# Nanobody mutations against a DUF2508 family protein

The target is a DUF2508 family protein from Eubacteriales.

Target sequence: MHLPLEGIAGTVSKIYHQILNVPYPQTEDEKLISSIKAAHSDWQRAEAMFHEVIDPDLIDYTIYDVLARKAKYTYLLKLAKSKGLDLDHKETASHG

Starting nanobody, numbered sequentially like the target: EVQLVESGGGLVQAGGSLRLSCVASGITISEFRNAWYRQPPGNERDWVATIAFDLTAYADSVKGRFTVSRDNAKNTLYLQMNSLEPEDTATYYCWDKVNDIWGQGTLVTVSS

All structures and binding effects described here are computed, and none has been measured.

## Mutant 1

What happens when the nanobody's Asp54, in CDR2, is changed to Tyr?

Prediction: Binding is expected to be much tighter. Asp54 offers only a salt bridge to target Lys70. Tyrosine lies against target Trp43, Glu47, Val66 and Lys70 and hydrogen-bonds to Trp43 and Glu47, so a large ring with a polar tip seems to suit this patch. This mutant becomes the template, the best design so far, on which new mutations are made and judged.

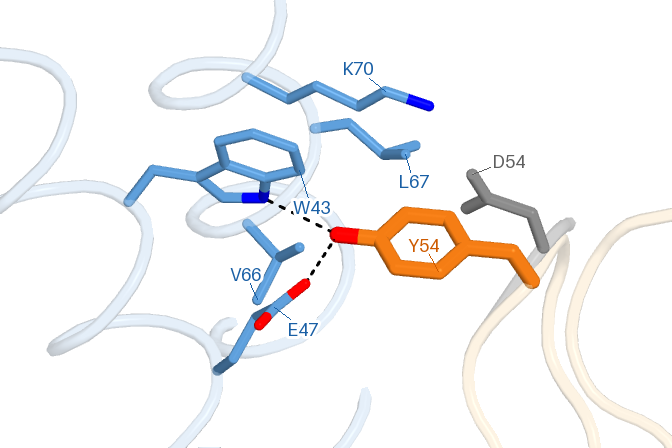
Asp54 to Tyr near target Trp43, Glu47, Val66 and Lys70, with the old side chain gray, the new one orange and the target blue. These views use one predicted model apiece and draw its polar contacts as dashes; the description keeps to bonds found in a majority of the models.

## Mutant 2

How does the template respond to Phe32 to Trp in CDR1 plus Leu55 to Glu in CDR2?

Prediction: The mutant ranks far lower. In the template, Phe32 rests on target Asp60, Ile63 and Tyr64, and Leu55 on target Phe50, Ile63 and Val66. The mutant cannot be placed reliably on the target. Burying a charge among Leu55's nonpolar partners could be costly, but the two mutations are not tested separately.

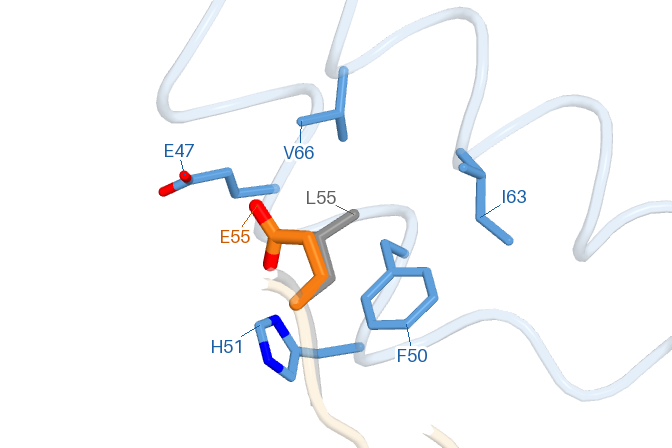
Leu55 to Glu, overlaid on the template's pose, near target Phe50, Ile63 and Val66.

## Mutant 3

What does Ala57 to Lys do in CDR2?

Prediction: It is predicted to strengthen binding. Alanine touches only target Phe50. Lysine keeps that contact and hydrogen-bonds to the backbone of target Phe50 and Val53, probably because its long chain brings an amine within reach of their carbonyls. Although the nanobody's Leu55 loses contact with target Ile63, this becomes the template.

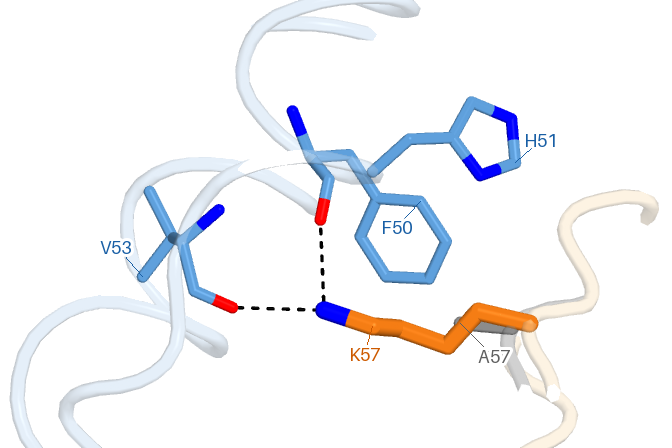
Ala57 to Lys beside target Phe50, His51 and Val53.

## Mutant 4

With Lys57 in place, what is the effect of Tyr54 to Asp?

Prediction: The mutant is inferior by the score. Aspartate restores the salt bridge to target Lys70 but gives up the ring's packing and its hydrogen bonds to target Trp43 and Glu47. The ion pair appears to be worth less than that broad contact, and the template keeps Tyr54.

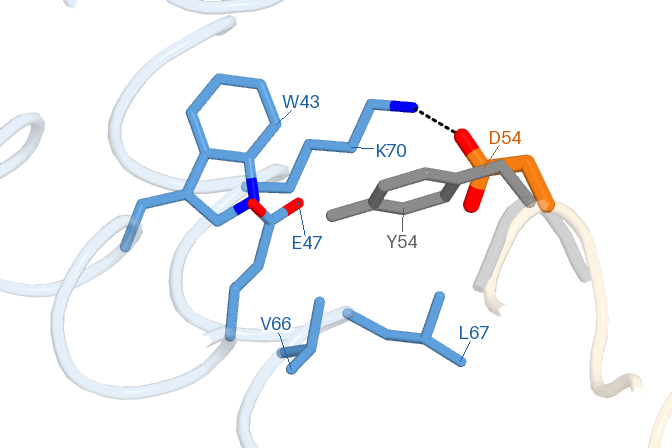
Tyr54 to Asp near target Trp43, Glu47 and Lys70.

## Mutant 5

How do Arg33 to Lys in CDR1 and Ala52 to Arg in CDR2 fare together?

Prediction: The pair is predicted to be strongly deleterious. The template's Arg33 forms a salt bridge with target Asp60 and leans on Ile59 and Ile63, while its Ala52 also sits against Ile63. No dependable binding mode emerges for the mutant. Arginine may be too bulky for alanine's place, though either mutation could be responsible.

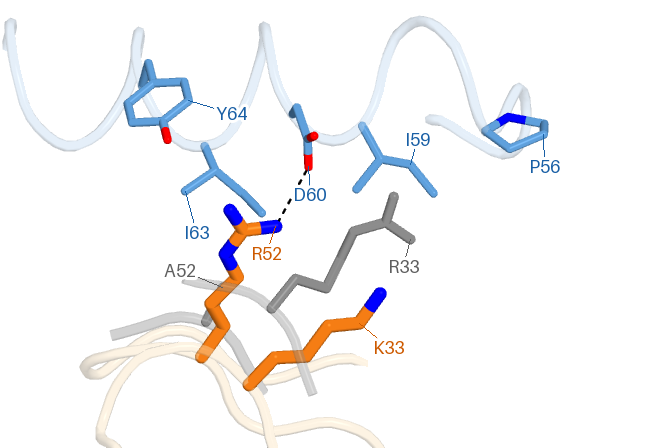
Arg33 to Lys and Ala52 to Arg near target Ile59, Asp60 and Ile63.

## Mutant 6

What follows from Arg33 to Ala?

Prediction: The mutant is predicted to bind much more weakly. Alanine only grazes target Ile63, and both the salt bridge to target Asp60 and the packing on Ile59 disappear. Arginine apparently contributes its charge and its long aliphatic stem.

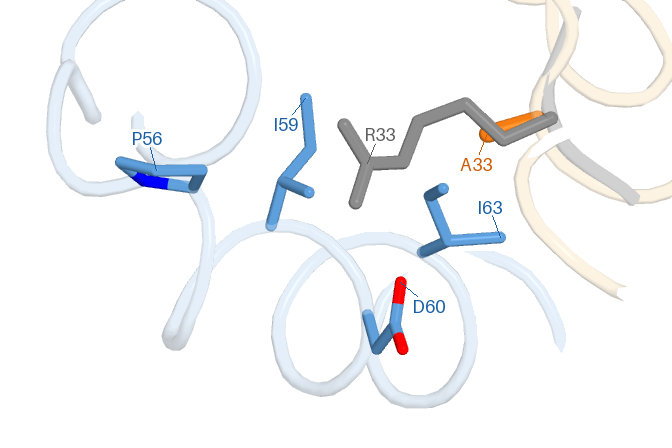
Arg33 to Ala beside target Ile59, Asp60 and Ile63.

## Mutant 7

Where does Tyr54 to Ser rank?

Prediction: It ranks far below the template. Serine holds no lasting contact with the target, presumably because its hydroxyl sits too close to the backbone to reach Trp43 and Glu47 as tyrosine does. The nanobody's Leu55 picks up a contact with target Glu47, which does not compensate.

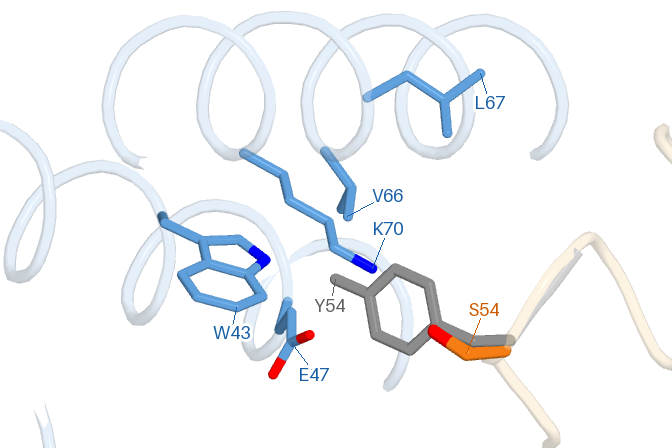
Tyr54 to Ser near target Trp43, Glu47 and Val66.

## Mutant 8

What is the effect of Lys57 to Arg?

Prediction: The mutation is predicted to be about neutral. Arginine makes the same hydrogen bonds to the backbone of target Phe50 and Val53 and extends the packing from Phe50 to His51 and Val53. The added contact brings no clear gain, suggesting that either long, basic side chain serves. Lys57 stays in the template.

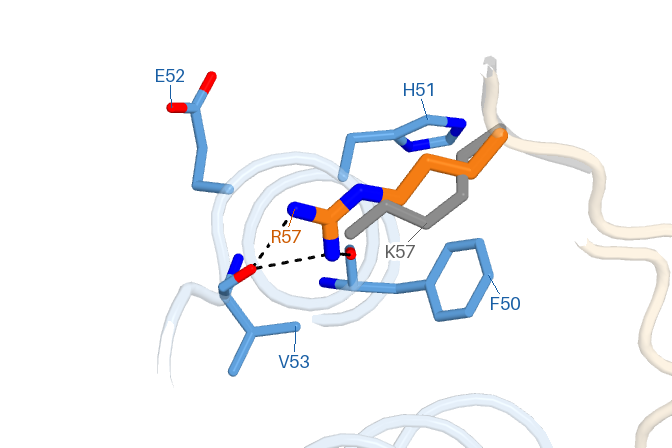
Lys57 to Arg beside target Phe50, His51 and Val53.

## Mutant 9

How does Arg33 to Glu compare with the template?

Prediction: It is predicted to weaken binding. A negative charge now sits near target Asp60, replacing the salt bridge with likely repulsion, while the nanobody's Lys57 gains a hydrogen bond to the backbone of target His51. The loss is smaller than with alanine, which the contacts do not clearly explain.

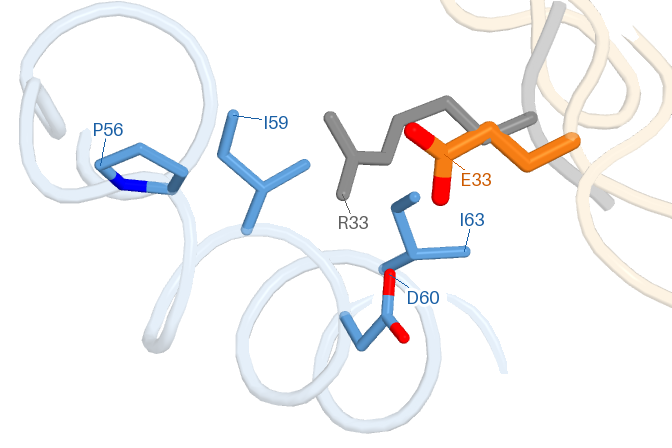
Arg33 to Glu near target Ile59, Asp60 and Ile63.

## Mutant 10

What happens when Tyr54 to Asp is combined with Thr56 to Ile, both in CDR2?

Prediction: This mutant is far inferior by the score. Tyrosine's contacts are gone, and Asp54 now only brushes target Lys70, although the nanobody's Leu55 gains contact with target Glu47. Ile56, like threonine, scarcely meets target Phe50 and His51. Since Tyr54 to Asp alone costs less, isoleucine seems to add to the loss, perhaps by shifting the loop.

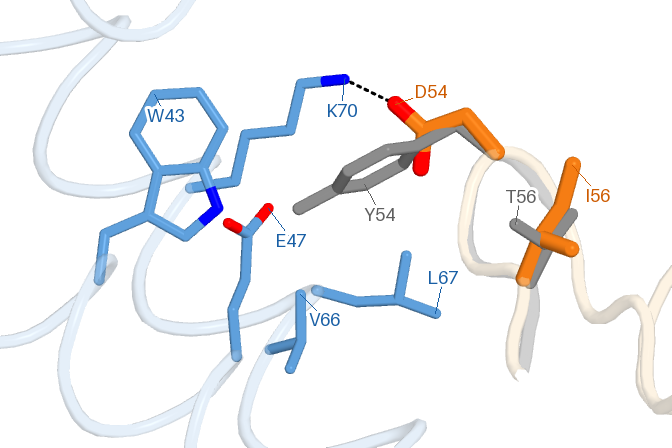
Tyr54 to Asp and Thr56 to Ile, shown with target Trp43, Glu47 and Lys70.

## Mutant 11

What does Lys57 to Pro do?

Prediction: Much weaker binding is expected, and the modelled placement on the target becomes uncertain. Proline cannot donate lysine's hydrogen bonds to the backbone of target Phe50 and Val53. Alanine lacks these too yet docks, so proline's rigid ring may also distort CDR2.

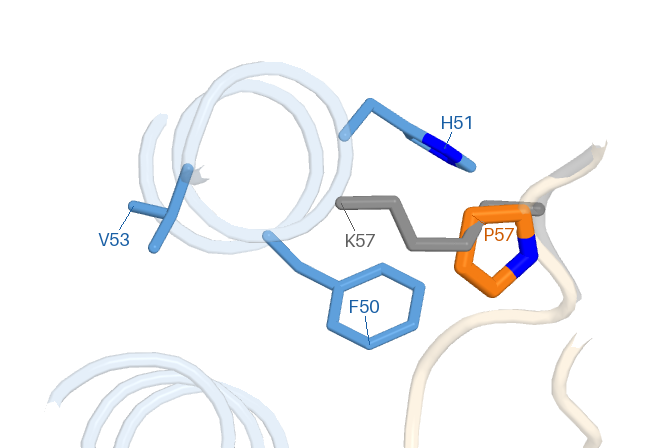
Lys57 to Pro, overlaid on the template's pose, near target Phe50, His51 and Val53.

## Mutant 12

How does Lys97 to Tyr fare in CDR3?

Prediction: The mutant ranks lower. Lysine forms a salt bridge with target Asp60, whereas tyrosine hydrogen-bonds to that residue and lies against it. The carboxylate seems to prefer a positive partner to a neutral one, so the template retains Lys97.

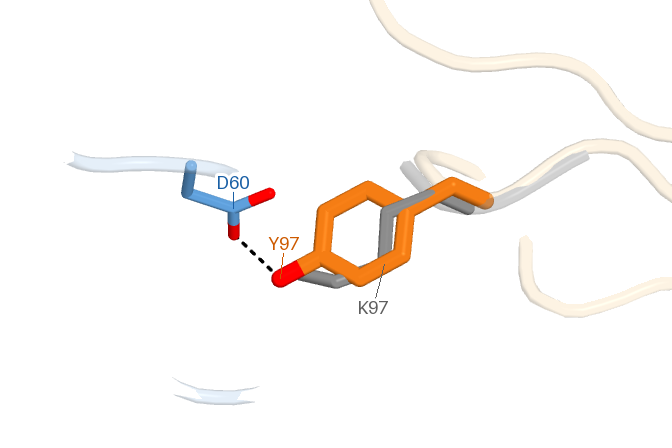
Lys97 to Tyr beside target Asp60.

## Mutant 13

What comes of Phe32 to Glu in CDR1 together with Phe53 to Tyr in CDR2?

Prediction: The mutant is superior by the score and becomes the template. Glu32 gives up phenylalanine's contacts with target Asp60 and Ile63, but stays against Tyr64 and adds a hydrogen bond to it. Tyr53 covers target Ile63 and Leu67 as phenylalanine does, and the nanobody's Leu55 regains Ile63. The new hydrogen bond may help, but neither mutation can be credited alone.

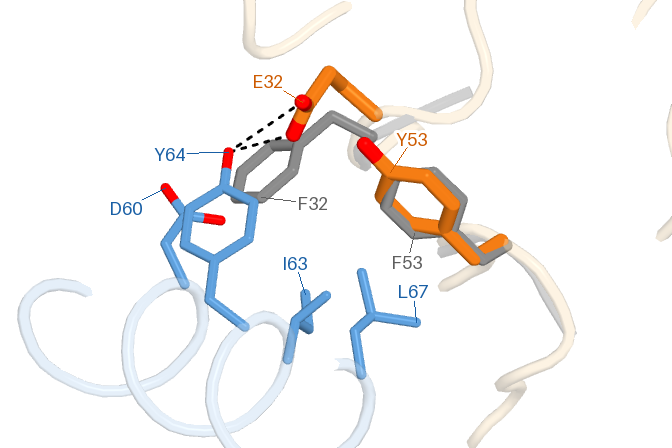
Phe32 to Glu and Phe53 to Tyr near target Ile63, Tyr64 and Leu67.

## Mutant 14

How does this template respond to Glu32 to Asp plus Leu55 to Trp?

Prediction: The combination is predicted to weaken binding greatly, and no trustworthy pose is found. Aspartate may be too short for Glu32's hydrogen bond to target Tyr64, and tryptophan too large for Leu55's place among target Phe50, Ile63 and Val66. Their separate effects are unknown.

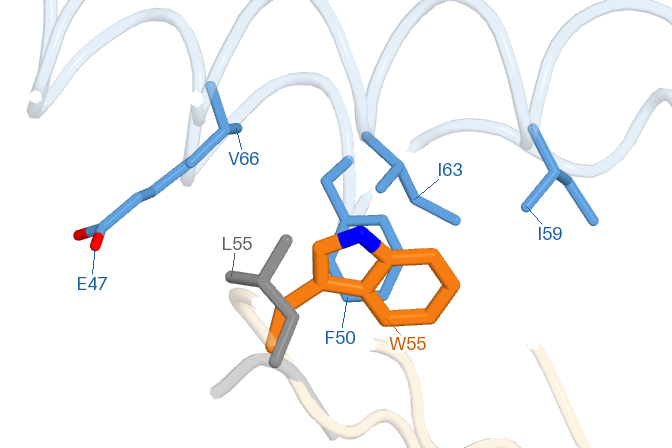
Leu55 to Trp, overlaid on the template's pose, near target Phe50, Ile63 and Val66.

## Mutant 15

What does Tyr54 to Asp do now that Glu32 and Tyr53 are present?

Prediction: The mutant is predicted to bind more weakly. Once again a salt bridge to target Lys70 replaces tyrosine's packing and its hydrogen bonds to target Trp43 and Glu47. The preference for tyrosine holds in this background too.

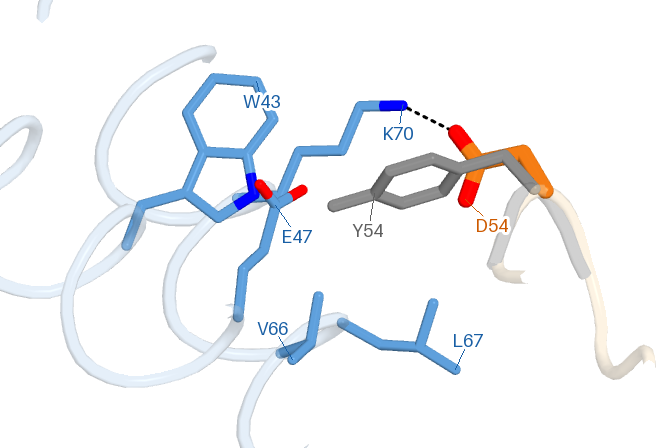
Tyr54 to Asp shown with target Trp43, Glu47 and Lys70.

## Mutant 16

What is the result of Tyr53 to Gly?

Prediction: It ranks far lower. Glycine makes no stable contact where the ring covers target Ile63 and Leu67, and new packing of the nanobody's Lys97 against target Asp60 does not offset this. Exposing that hydrophobic patch, and perhaps loosening the loop, would account for the drop.

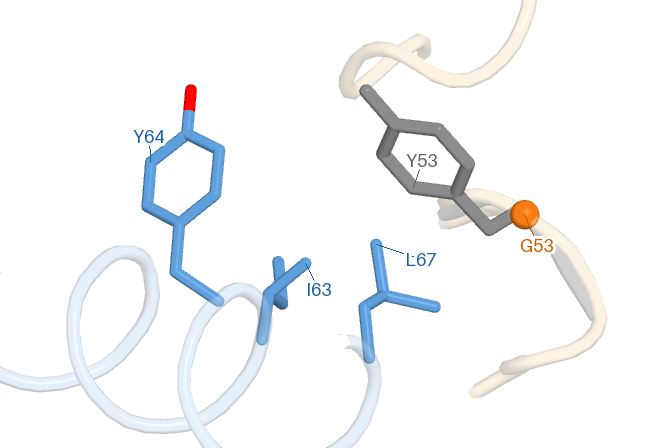
Tyr53 to Gly near target Ile63, Tyr64 and Leu67.

## Mutant 17

How does Tyr54 to Gly fare?

Prediction: The mutation is predicted to be highly deleterious. Glycine keeps none of tyrosine's contacts. The nanobody's Arg33 and Tyr53 also lose their hold on target Ile63, while its Lys97 gains packing on target Asp60. Tyr54 may therefore help seat the wider interface.

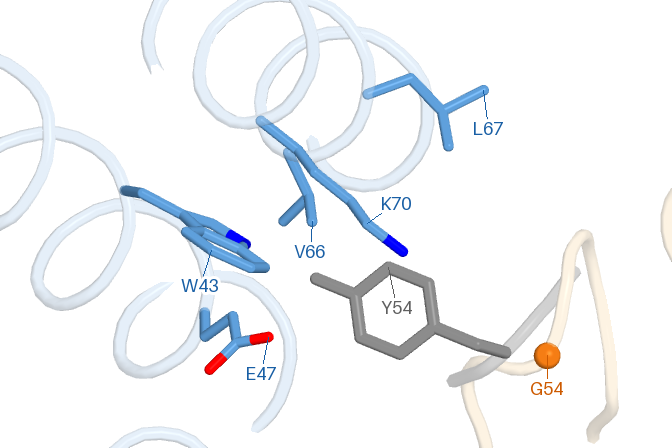
Tyr54 to Gly near target Trp43, Glu47, Val66 and Lys70.

## Mutant 18

What is the effect of Tyr54 to Phe?

Prediction: The mutant is inferior by the score. Phenylalanine lies against target Val66, Leu67 and Lys70 but no longer engages Trp43 or Glu47, though the nanobody's Leu55 now touches Glu47. The loss is smaller than with serine or glycine, suggesting that both the ring and its hydroxyl contribute.

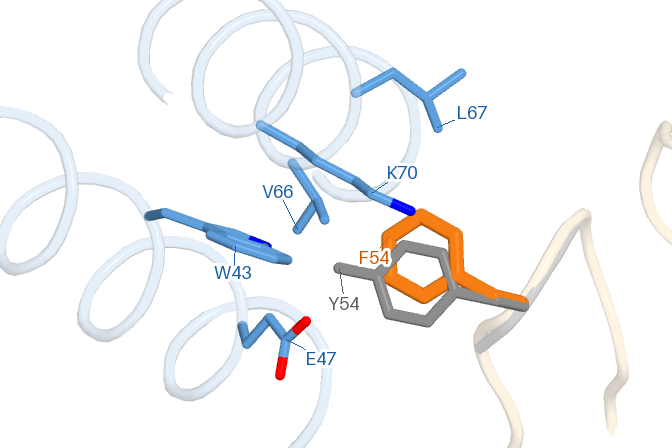
Tyr54 to Phe near target Val66, Leu67 and Lys70.

## What the predictions favor

The best design is mutant 13, which carries Phe32 to Glu, Phe53 to Tyr, Asp54 to Tyr and Ala57 to Lys. It ranks far above the starting nanobody, and its interface is modelled with confidence.

Final sequence: EVQLVESGGGLVQAGGSLRLSCVASGITISEERNAWYRQPPGNERDWVATIAYYLTKYADSVKGRFTVSRDNAKNTLYLQMNSLEPEDTATYYCWDKVNDIWGQGTLVTVSS

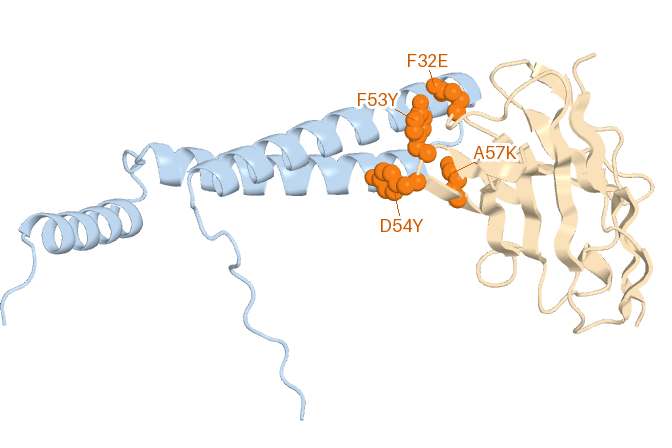
The whole final complex, with the target pale blue, the nanobody pale orange and side chains that differ from the start as orange spheres.

The predictions favor a binder that covers the target's hydrophobic helical surface and meets the polar groups around it. In CDR2, position 54 does best with tyrosine, which packs against target Val66 and Lys70 and hydrogen-bonds to Trp43 and Glu47. Position 53 suits an aromatic ring over target Ile63 and Leu67, and position 57 suits lysine or arginine, reaching the backbone of target Phe50 and Val53.

Target Asp60 favors positive partners, supplied by the nanobody's Arg33 and Lys97. The nanobody's Glu32 hydrogen-bonds to target Tyr64, but its support comes only in combination with Tyr53. Small Ala52 and nonpolar Leu55 sit against target Ile63 and look worth keeping, although they are replaced only in double mutants.

On the nanobody, the predictions argue against glycine at 53, small or acidic residues at 54, proline at 57, and removing the positive charge at 33 or 97. Bulk at 52, charge or bulk at 55, and isoleucine at 56 are also suspect, on less direct evidence.